# Shaping a nanobody against a biotin carboxylase N-terminal domain

The starting design is a 120-residue nanobody, modelled against a biotin carboxylase N-terminal domain-containing protein from Enterobacteriaceae.

Target: MKFSKILVANRGEIAVRVMQTAKAMGYQTVAVYSDADRNARHVQEADEAVYIGASKVSESYLSIAKIIEACKKTGADAVHPGYGFLSENTVFAQACIANQITFI

Starting nanobody: QVQLQESGGGLVQAGGSLRLSCAASGSISGIWAVGWYRQAPGKEREQVAGILGSSFTKYADSVKGRFTISRDNDTVYLQMNSLKPEDTAVYYCAAMDFGAGPNSRSPIYWGQGTQVTVSS

Modelled complex:
């Protein structure tokens, strides 16, 4: 049984790699997906998946609010942003801290 | 390239304490997930504690309040207090680079294990 939950705020091969690593270490994984990614491999490989919006990244993967709400909805303890998207966004990192979510 | 070696196991009476160490050969840089796992005879391996970086820790319910995971640079520790016979197992540490940069890789490194035996 897994005892910590990590949301991966990314998609594609980046998300799959992070999820496979997290699962091997005993963490539960949460995927997020947009309209463009509903049936993507990273969604299929995660323990849970949360819809975060339209295909446009500004309305999904780059939306701090939607990622934080996905963490709250699933009870994720941490978020791994991958690279790109919100990975270097200090506003997102601070939003995670404010919501007691570890920014990896 | 990273090799892990556990130490600190042994025989202890119930109620006693042990401190396990997991030392890495090579540099641990970046974001690393490190966990302590145990496997008793006839049972599946289970995670007892985990740490991301220096401070994000999680524990199995069976050890919460008794075990503490901590990290000092390249060494990860598991302080095990109030030991019970049920804690008898081979304890393993495992680590992986948890980064996702363009050149990151995510192999999992396992130690050889250290025996902990708790007599009643």
């Amino acid at each position: 049984m897994k005892f910590s939950k990590i949301l991966v705020a990314n998609r594609g091969e980046i998300a799959v790699r992070v999820m496979q690593t997290a699962k091997a270490m005993g963490y539960q994984t949460v995927a997020v997906y947009s309209d463009a990614d509903r049936n993507a491999r990273h969604v299929q490989e995660a323990d849970e998946a949360v819809y975060i919006g339209a295909s446009k990244v500004s309305e999904s993967y780059l939306s701090i609010a939607k990622i934080i709400e996905a963490c709250k909805k699933t009870g994720a303890d941490a978020v791994h942003p991958g690279y790109g998207f919100l990975s270097e966004n200090t506003v997102f990192a601070q939003a995670c801290i404010a919501n007691q979510i570890t920014f990896i | 390239q990273v090799q892990l070696q556990e130490s600190g196991g042994g025989l202890v009476q119930a109620g006693g304490s042990l401190r396990l160490s997991c030392a890495a050969s090579g540099s641990i840089s970046g974001i690393w997930a490190v966990g302590w796992y145990r496997q008793a005879p006839g049972k599946e391996r289970e995670q007892v504690a985990g740490i991301l970086g220096s401070s994000f820790t999680k524990y199995a319910d069976s050890v919460k309040g008794r075990f503490t995971i901590s990290r000092d640079n390249d060494t990860v520790y598991l302080q095990m207090n109030s030991l019970k016979p049920e804690d008898t197992a081979v304890y393993y540490c495992a680590a992986m680079d948890f980064g996702a940069g363009p050149n990151s890789r995510s192999p999992i490194y396992w130690g050889q294990g250290t025996q902990v035996t708790v007599s009643s």

Residues are numbered sequentially along each chain, not by an antibody scheme. The nanobody's Ala33, Tyr37 and Met96 gather around the target's helical Met25. Its CDR2 lies against target Phe3, Ile6 and Asp77, while CDR3 reaches target Arg17, Val18 and His80. All structures here are predictions, and every verdict on binding is computed from their interfaces, not measured.

## Gly35 to Ser and Ala95 to Pro

Q: In CDR1, Gly35 grazes target Met25, while Ala95 in CDR3 has no lasting contact. What do serine and proline do here?

A: The result is a poorer predicted binder, with no reliable pose. Either replacement might disturb the nanobody's fold. The starting sequence remains the working design, the best so far.

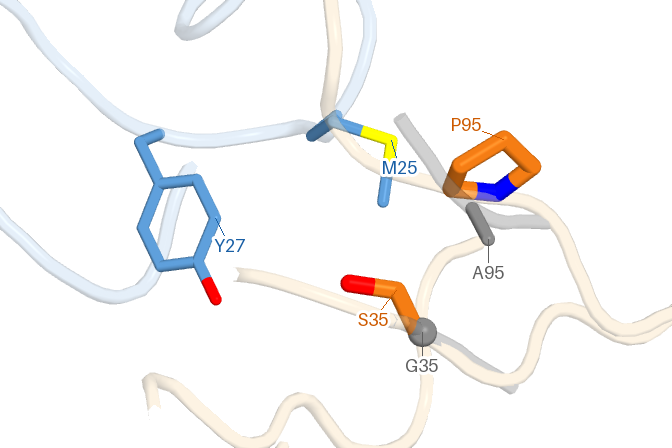
Gly35 to Ser and Ala95 to Pro near target Met25 and Tyr27, with old side chains gray, new ones orange and target residues blue. Only one of the repeated predictions is pictured each time, with dashes for its possible hydrogen bonds; the text counts only contacts that most of the models share.

## Gly99 to His and Ser106 to Leu

Q: Within CDR3, Gly99 has no steady partner and Ser106 brushes target Arg17 and Thr21. How do larger side chains fare?

A: They are predicted to weaken binding and are dropped. The pose is uncertain, so crowding is only a guess.

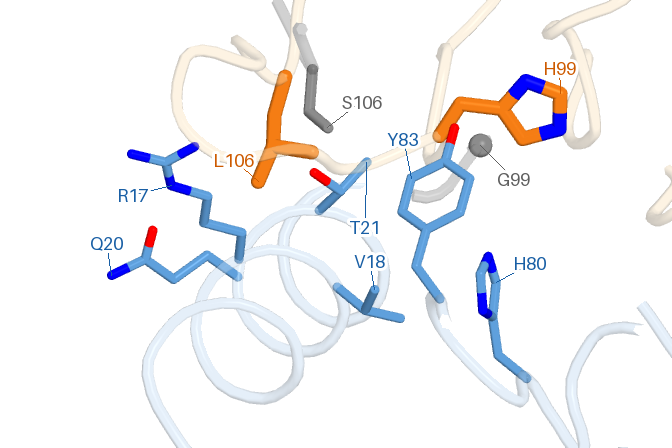
Gly99 to His and Ser106 to Leu near target Arg17, Thr21 and Tyr83.

## Gly35 to Leu and Ala100 to Gly

Q: Gly35 skims target Met25, and the backbone of CDR3's Ala100 hydrogen-bonds to target Arg17. What if the first grows and the second shrinks?

A: This design ranks worse and is set aside. It cannot be placed confidently, so contacts offer no explanation.

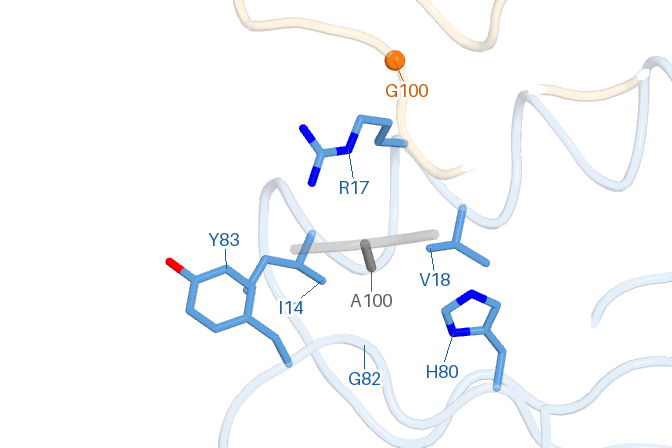
Ala100 to Gly near target Arg17, Val18 and Tyr83.

## Phe98 to Leu and Pro107 to Ser

Q: In CDR3, Phe98 rests against target Val18 and His80, while Pro107 makes no regular contact. What follows from replacing both?

A: The pair is predicted to strengthen binding and enters the working design. Leu98 leans on target Tyr83, Ser107 has no steady partner, and Gly101 loses its backbone hydrogen bond to target Arg17. The loop may have resettled, but neither replacement can be credited alone.

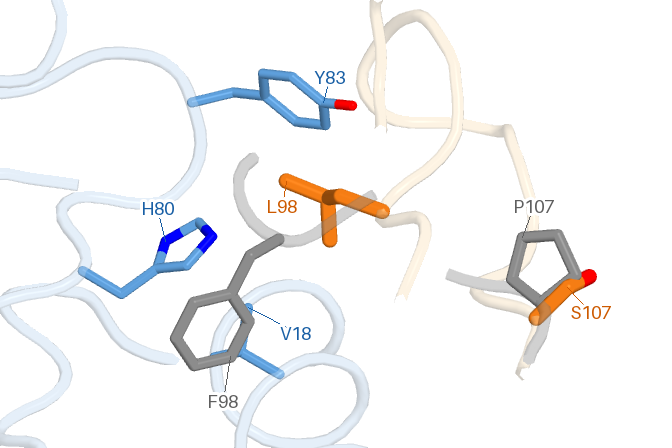
Phe98 to Leu and Pro107 to Ser, with target Val18, His80 and Tyr83.

## Leu98 to Trp

Q: Leu98 now lies against target Tyr83. How does a large indole ring compare?

A: The design is predicted to bind more weakly, so leucine stays. Trp98 touches target Val18, His80 and Gly82 instead, and Gly101 regains its bond to Arg17. These contacts do not explain the decline.

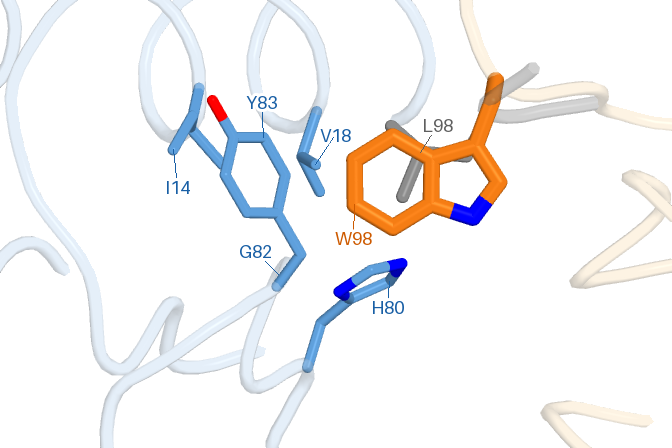
Leu98 to Trp among target Val18, His80, Gly82 and Tyr83.

## Met96 to Gln and Gly99 to Leu

Q: Met96 in CDR3 presses on target Thr21, Met25 and Tyr27, and Gly99's backbone now hydrogen-bonds to target Tyr83. What do glutamine and leucine bring?

A: A far poorer predicted binder, lacking a dependable pose, and neither is kept. A polar amide may suit this greasy patch badly, though Leu99 could also be responsible.

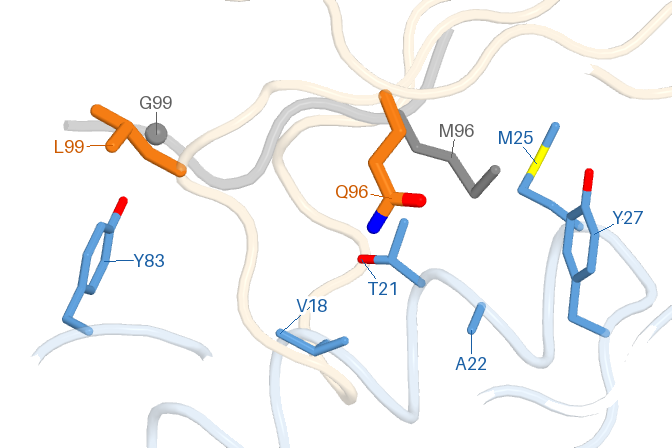
Met96 to Gln and Gly99 to Leu near target Thr21, Met25, Tyr27 and Tyr83.

## Trp32 to Tyr and Gly99 to Phe

Q: CDR1's Trp32 nestles among target Ile6, Val18, Thr21, Ala22, His80 and Ile104, while Gly99 bonds to target Tyr83. What happens with tyrosine and phenylalanine?

A: The design ranks far worse and is discarded. No convincing pose emerges. Tyrosine might underfill the hydrophobic hollow, or phenylalanine might crowd the loop.

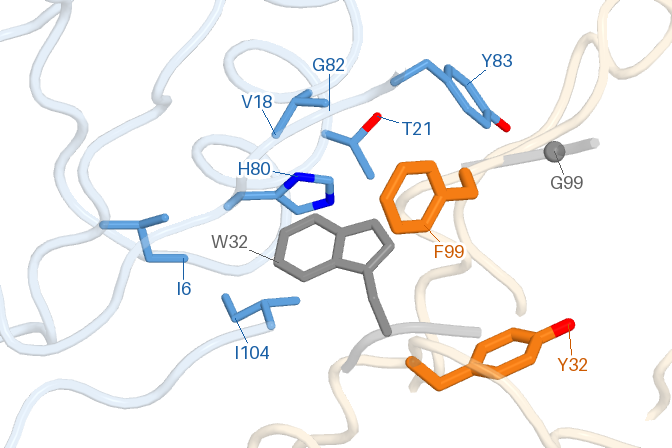
Trp32 to Tyr and Gly99 to Phe near target Ile6, Val18, His80 and Tyr83.

## Phe56 to Asn and Gly99 to Glu

Q: Phe56 in CDR2 sits against target Asp77 and Thr102, and Gly99 still bonds to target Tyr83. What if both turn polar?

A: Together they are predicted to stabilize the complex, and both carry forward. Asn56 hydrogen-bonds to target Ser4 and Thr102, plausibly suiting this polar edge. Glu99 retains the backbone bond to Tyr83, the backbones of Leu98 and Ala100 join in, and Leu98 also reaches target Val18. Either replacement could be contributing.

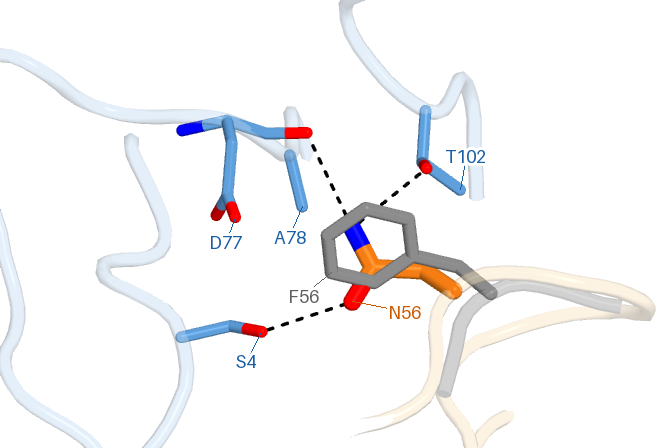
Phe56 to Asn beside target Ser4, Asp77 and Thr102.

## Ile108 to Leu

Q: CDR3's Ile108 covers target Thr21 and Met25. Does moving its branch point matter?

A: Leucine is predicted to weaken binding, so isoleucine stays. Leu108 holds Met25 but loses Thr21, and framework Trp110 slips off Met25, although Met96 gains target Ala22. Isoleucine's shape probably fits this helix more closely.

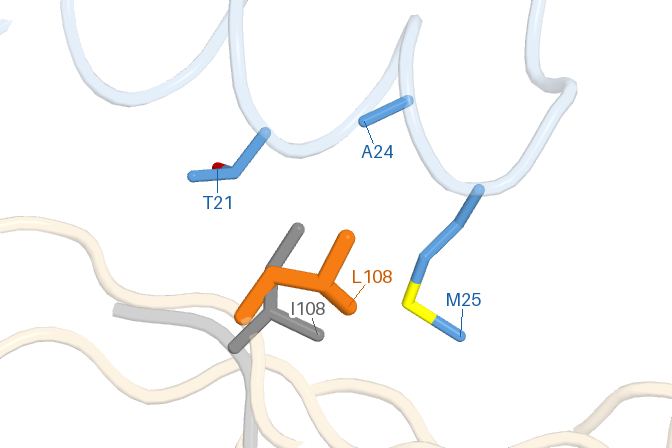
Ile108 to Leu beside target Thr21, Ala24 and Met25.

## Arg105 to Tyr

Q: Arg105 in CDR3 only brushes target Arg17. What does exchanging its positive charge for a ring do?

A: Predicted binding is essentially unchanged, and arginine stays. Tyrosine makes equally faint contact, suggesting a peripheral position.

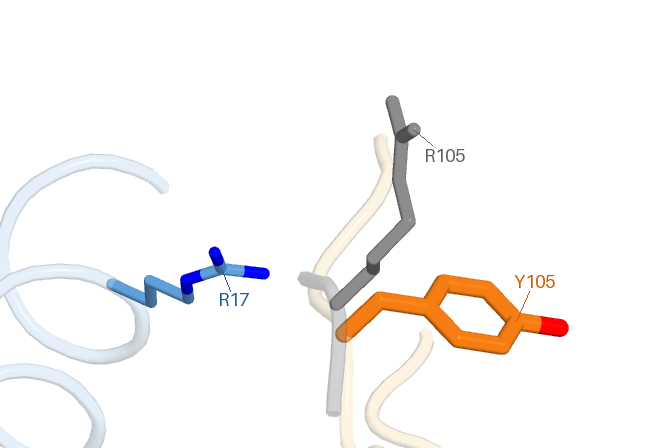
Arg105 to Tyr near target Arg17.

## Glu99 to Ser

Q: Glu99 bonds to target Tyr83 through its backbone. Does the side chain matter?

A: Serine ranks worse, and glutamate remains. Ser99 merely grazes target Arg17, and both it and Leu98 lose their backbone bonds to Tyr83. Leu98 picks up target Thr21 and His80, while Trp32 loses target Val18 and Ala22. Glutamate may help indirectly, by influencing the loop's shape.

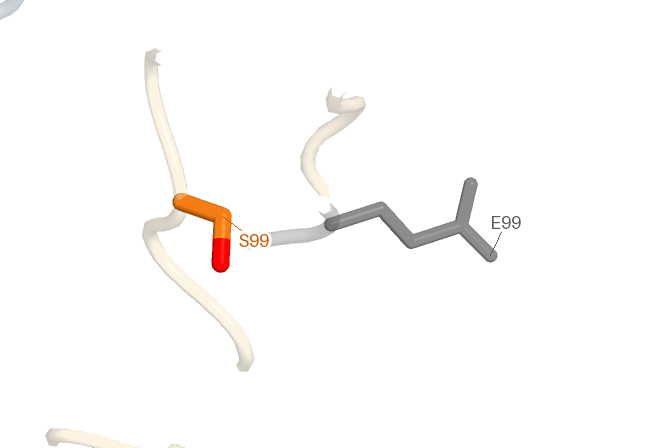
Glu99 to Ser, with no target residue close enough to be drawn.

## Leu98 to Tyr

Q: Leu98 touches target Val18 and Tyr83, with a backbone bond to the latter. How does tyrosine fare?

A: It gives a better predicted binder and joins the working design. Tyr98 leaves Tyr83 and lies against target Val18, His80 and Gly82. Framework Ala60 gains target Phe3 and Ser106 gains target Thr21, while Trp32 and Asn56 shed some contacts. With the present neighbours, a ring seems to fill this pocket well.

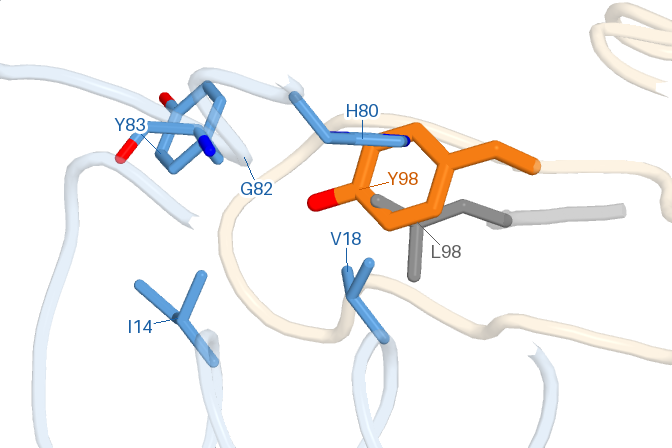
Leu98 to Tyr among target Val18, His80, Gly82 and Tyr83.

## Ser106 to Tyr

Q: Ser106 now tucks against target Arg17 and Thr21. What does a ring do there?

A: The design is predicted to bind far more weakly, so serine stays. Tyr106 keeps Arg17 but trades Thr21 for target Val18, which Tyr98 loses. Although Asn56 regains a bond to target Ser4, the two rings probably compete for space.

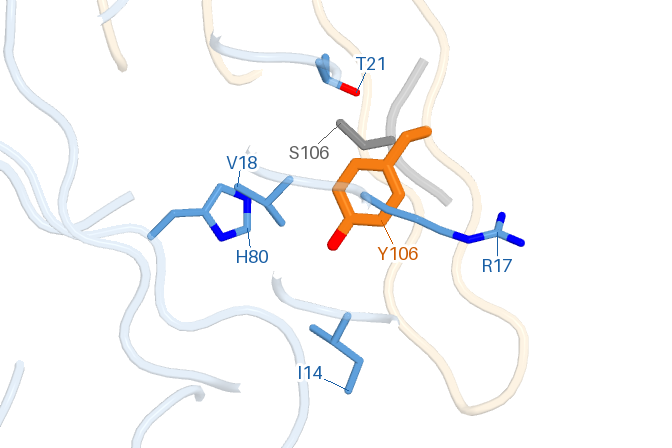
Ser106 to Tyr beside target Arg17, Val18 and Thr21.

## Leu52 to Arg and Ile108 to Trp

Q: CDR2's Leu52 contacts target Ile6 and Tyr27, and Ile108 contacts target Thr21 and Met25. What comes of enlarging both?

A: The pair is predicted to destabilize the complex greatly and is dropped. The pose is unresolved. Burying a charge at 52 or forcing bulk into 108 could each be costly.

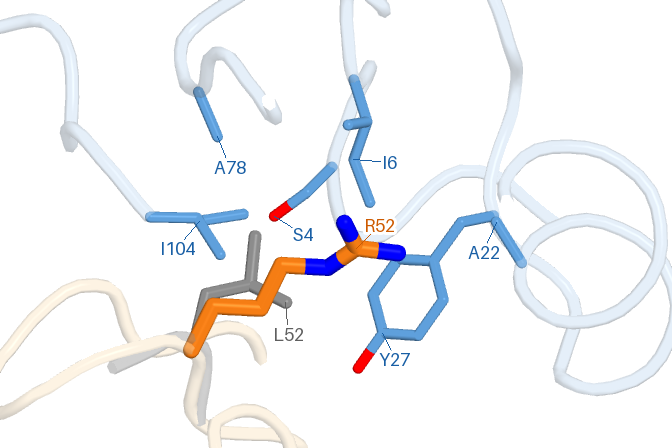
Leu52 to Arg near target Ser4, Ile6 and Tyr27.

## Tyr98 to Asp

Q: Tyr98 sits among target Val18, His80 and Gly82. What can a short acid do beside that histidine?

A: It makes a poorer predicted binder, and tyrosine is retained. Asp98 hydrogen-bonds to His80 but gives up the ring's packing, apparently an unequal trade. Elsewhere, Ala60 loses target Phe3 and Trp32 regains target Ala22.

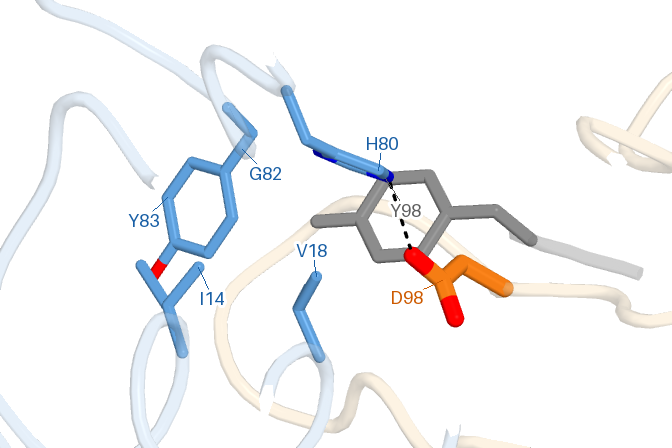
Tyr98 to Asp near target Val18, His80 and Gly82.

## Met96 to Arg and Gly101 to Ser

Q: Met96 lies on target Met25 and Tyr27, while CDR3's Gly101 skims target Tyr83. How do arginine and serine fare?

A: This design ranks far worse, has no trustworthy pose, and is left behind. A charge may clash with the nonpolar patch, but the lost glycine could matter too.

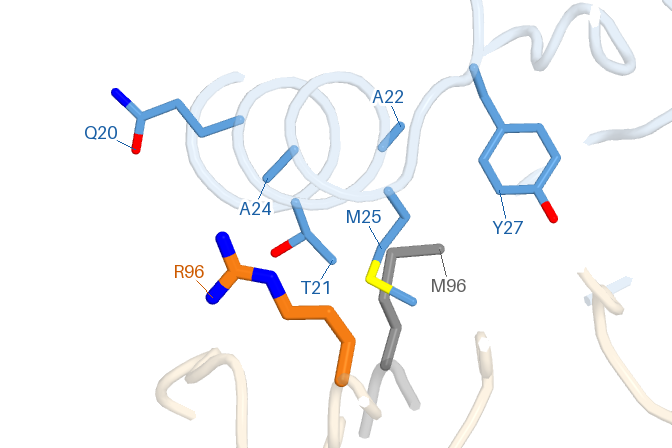
Met96 to Arg near target Thr21, Met25 and Tyr27.

## Tyr98 to Trp

Q: Tyr98 still rests on target Val18, His80 and Gly82. What does tryptophan do in this setting?

A: The design is predicted to bind more tightly, and the replacement is kept. Trp98 preserves those contacts, reaches target Ile14 and hydrogen-bonds to Gly82's backbone. The earlier tryptophan design, which lost to leucine, lacked only Asn56 and Glu99, so these apparently change how the ring settles.

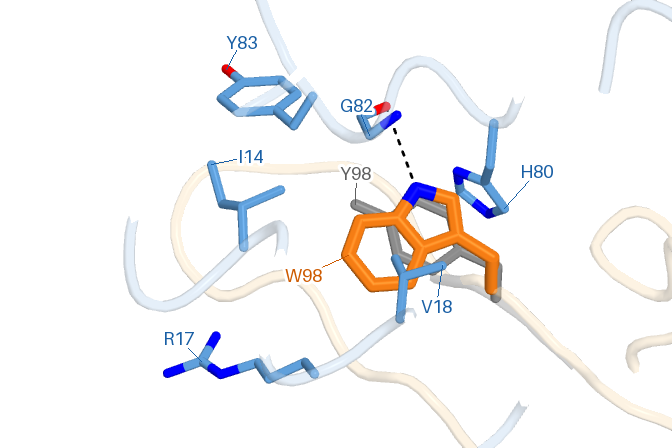
Tyr98 to Trp among target Ile14, Val18, His80 and Gly82.

## What the target asks of a binder

The best design overall carries Asn56, Trp98, Glu99 and Ser107. It ranks far better than the start, with a confidently predicted interface.

Final nanobody: QVQLQESGGGLVQAGGSLRLSCAASGSISGIWAVGWYRQAPGKEREQVAGILGSSNTKYADSVKGRFTISRDNDTVYLQMNSLKPEDTAVYYCAAMDWEAGPNSRSSIYWGQGTQVTVSS

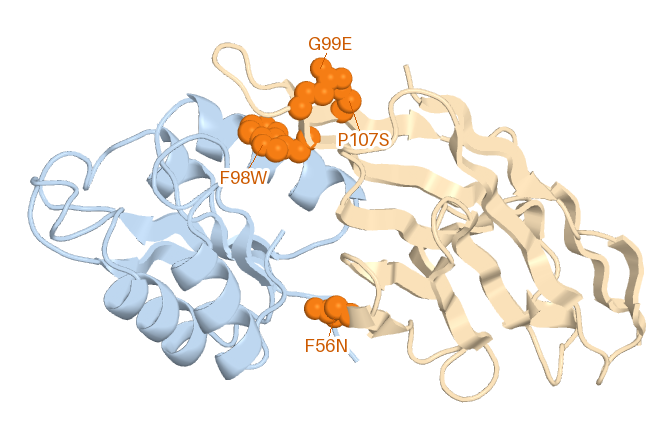
The final complex, with the target pale blue, the nanobody pale orange and side chains that differ from the start as orange spheres.

The predictions favor nonpolar cover for target Thr21, Met25 and Tyr27, supplied by the nanobody's Met96 and Ile108, with Tyr37 and Trp110 also against Met25. Trp32 and Leu52 cover target Ile6. They favor a large aromatic at 98, in the pocket of target Ile14, Val18, His80 and Gly82, when Asn56 and Glu99 accompany it.

Polar groups suit the edges of the modelled interface. Asn56 bonds to target Ser4, Thr102 and Asp77's backbone, Lys58 forms a salt bridge with Asp77, and the small Ser106 bonds to target Thr21 and Arg17's backbone.

The predictions disfavor bulk at 106, an acid at 98, serine in place of Glu99, and even leucine at 108. Replacements at 32, 35, 52 and 96 fare poorly too, but appear only in pairs, so their individual costs remain uncertain.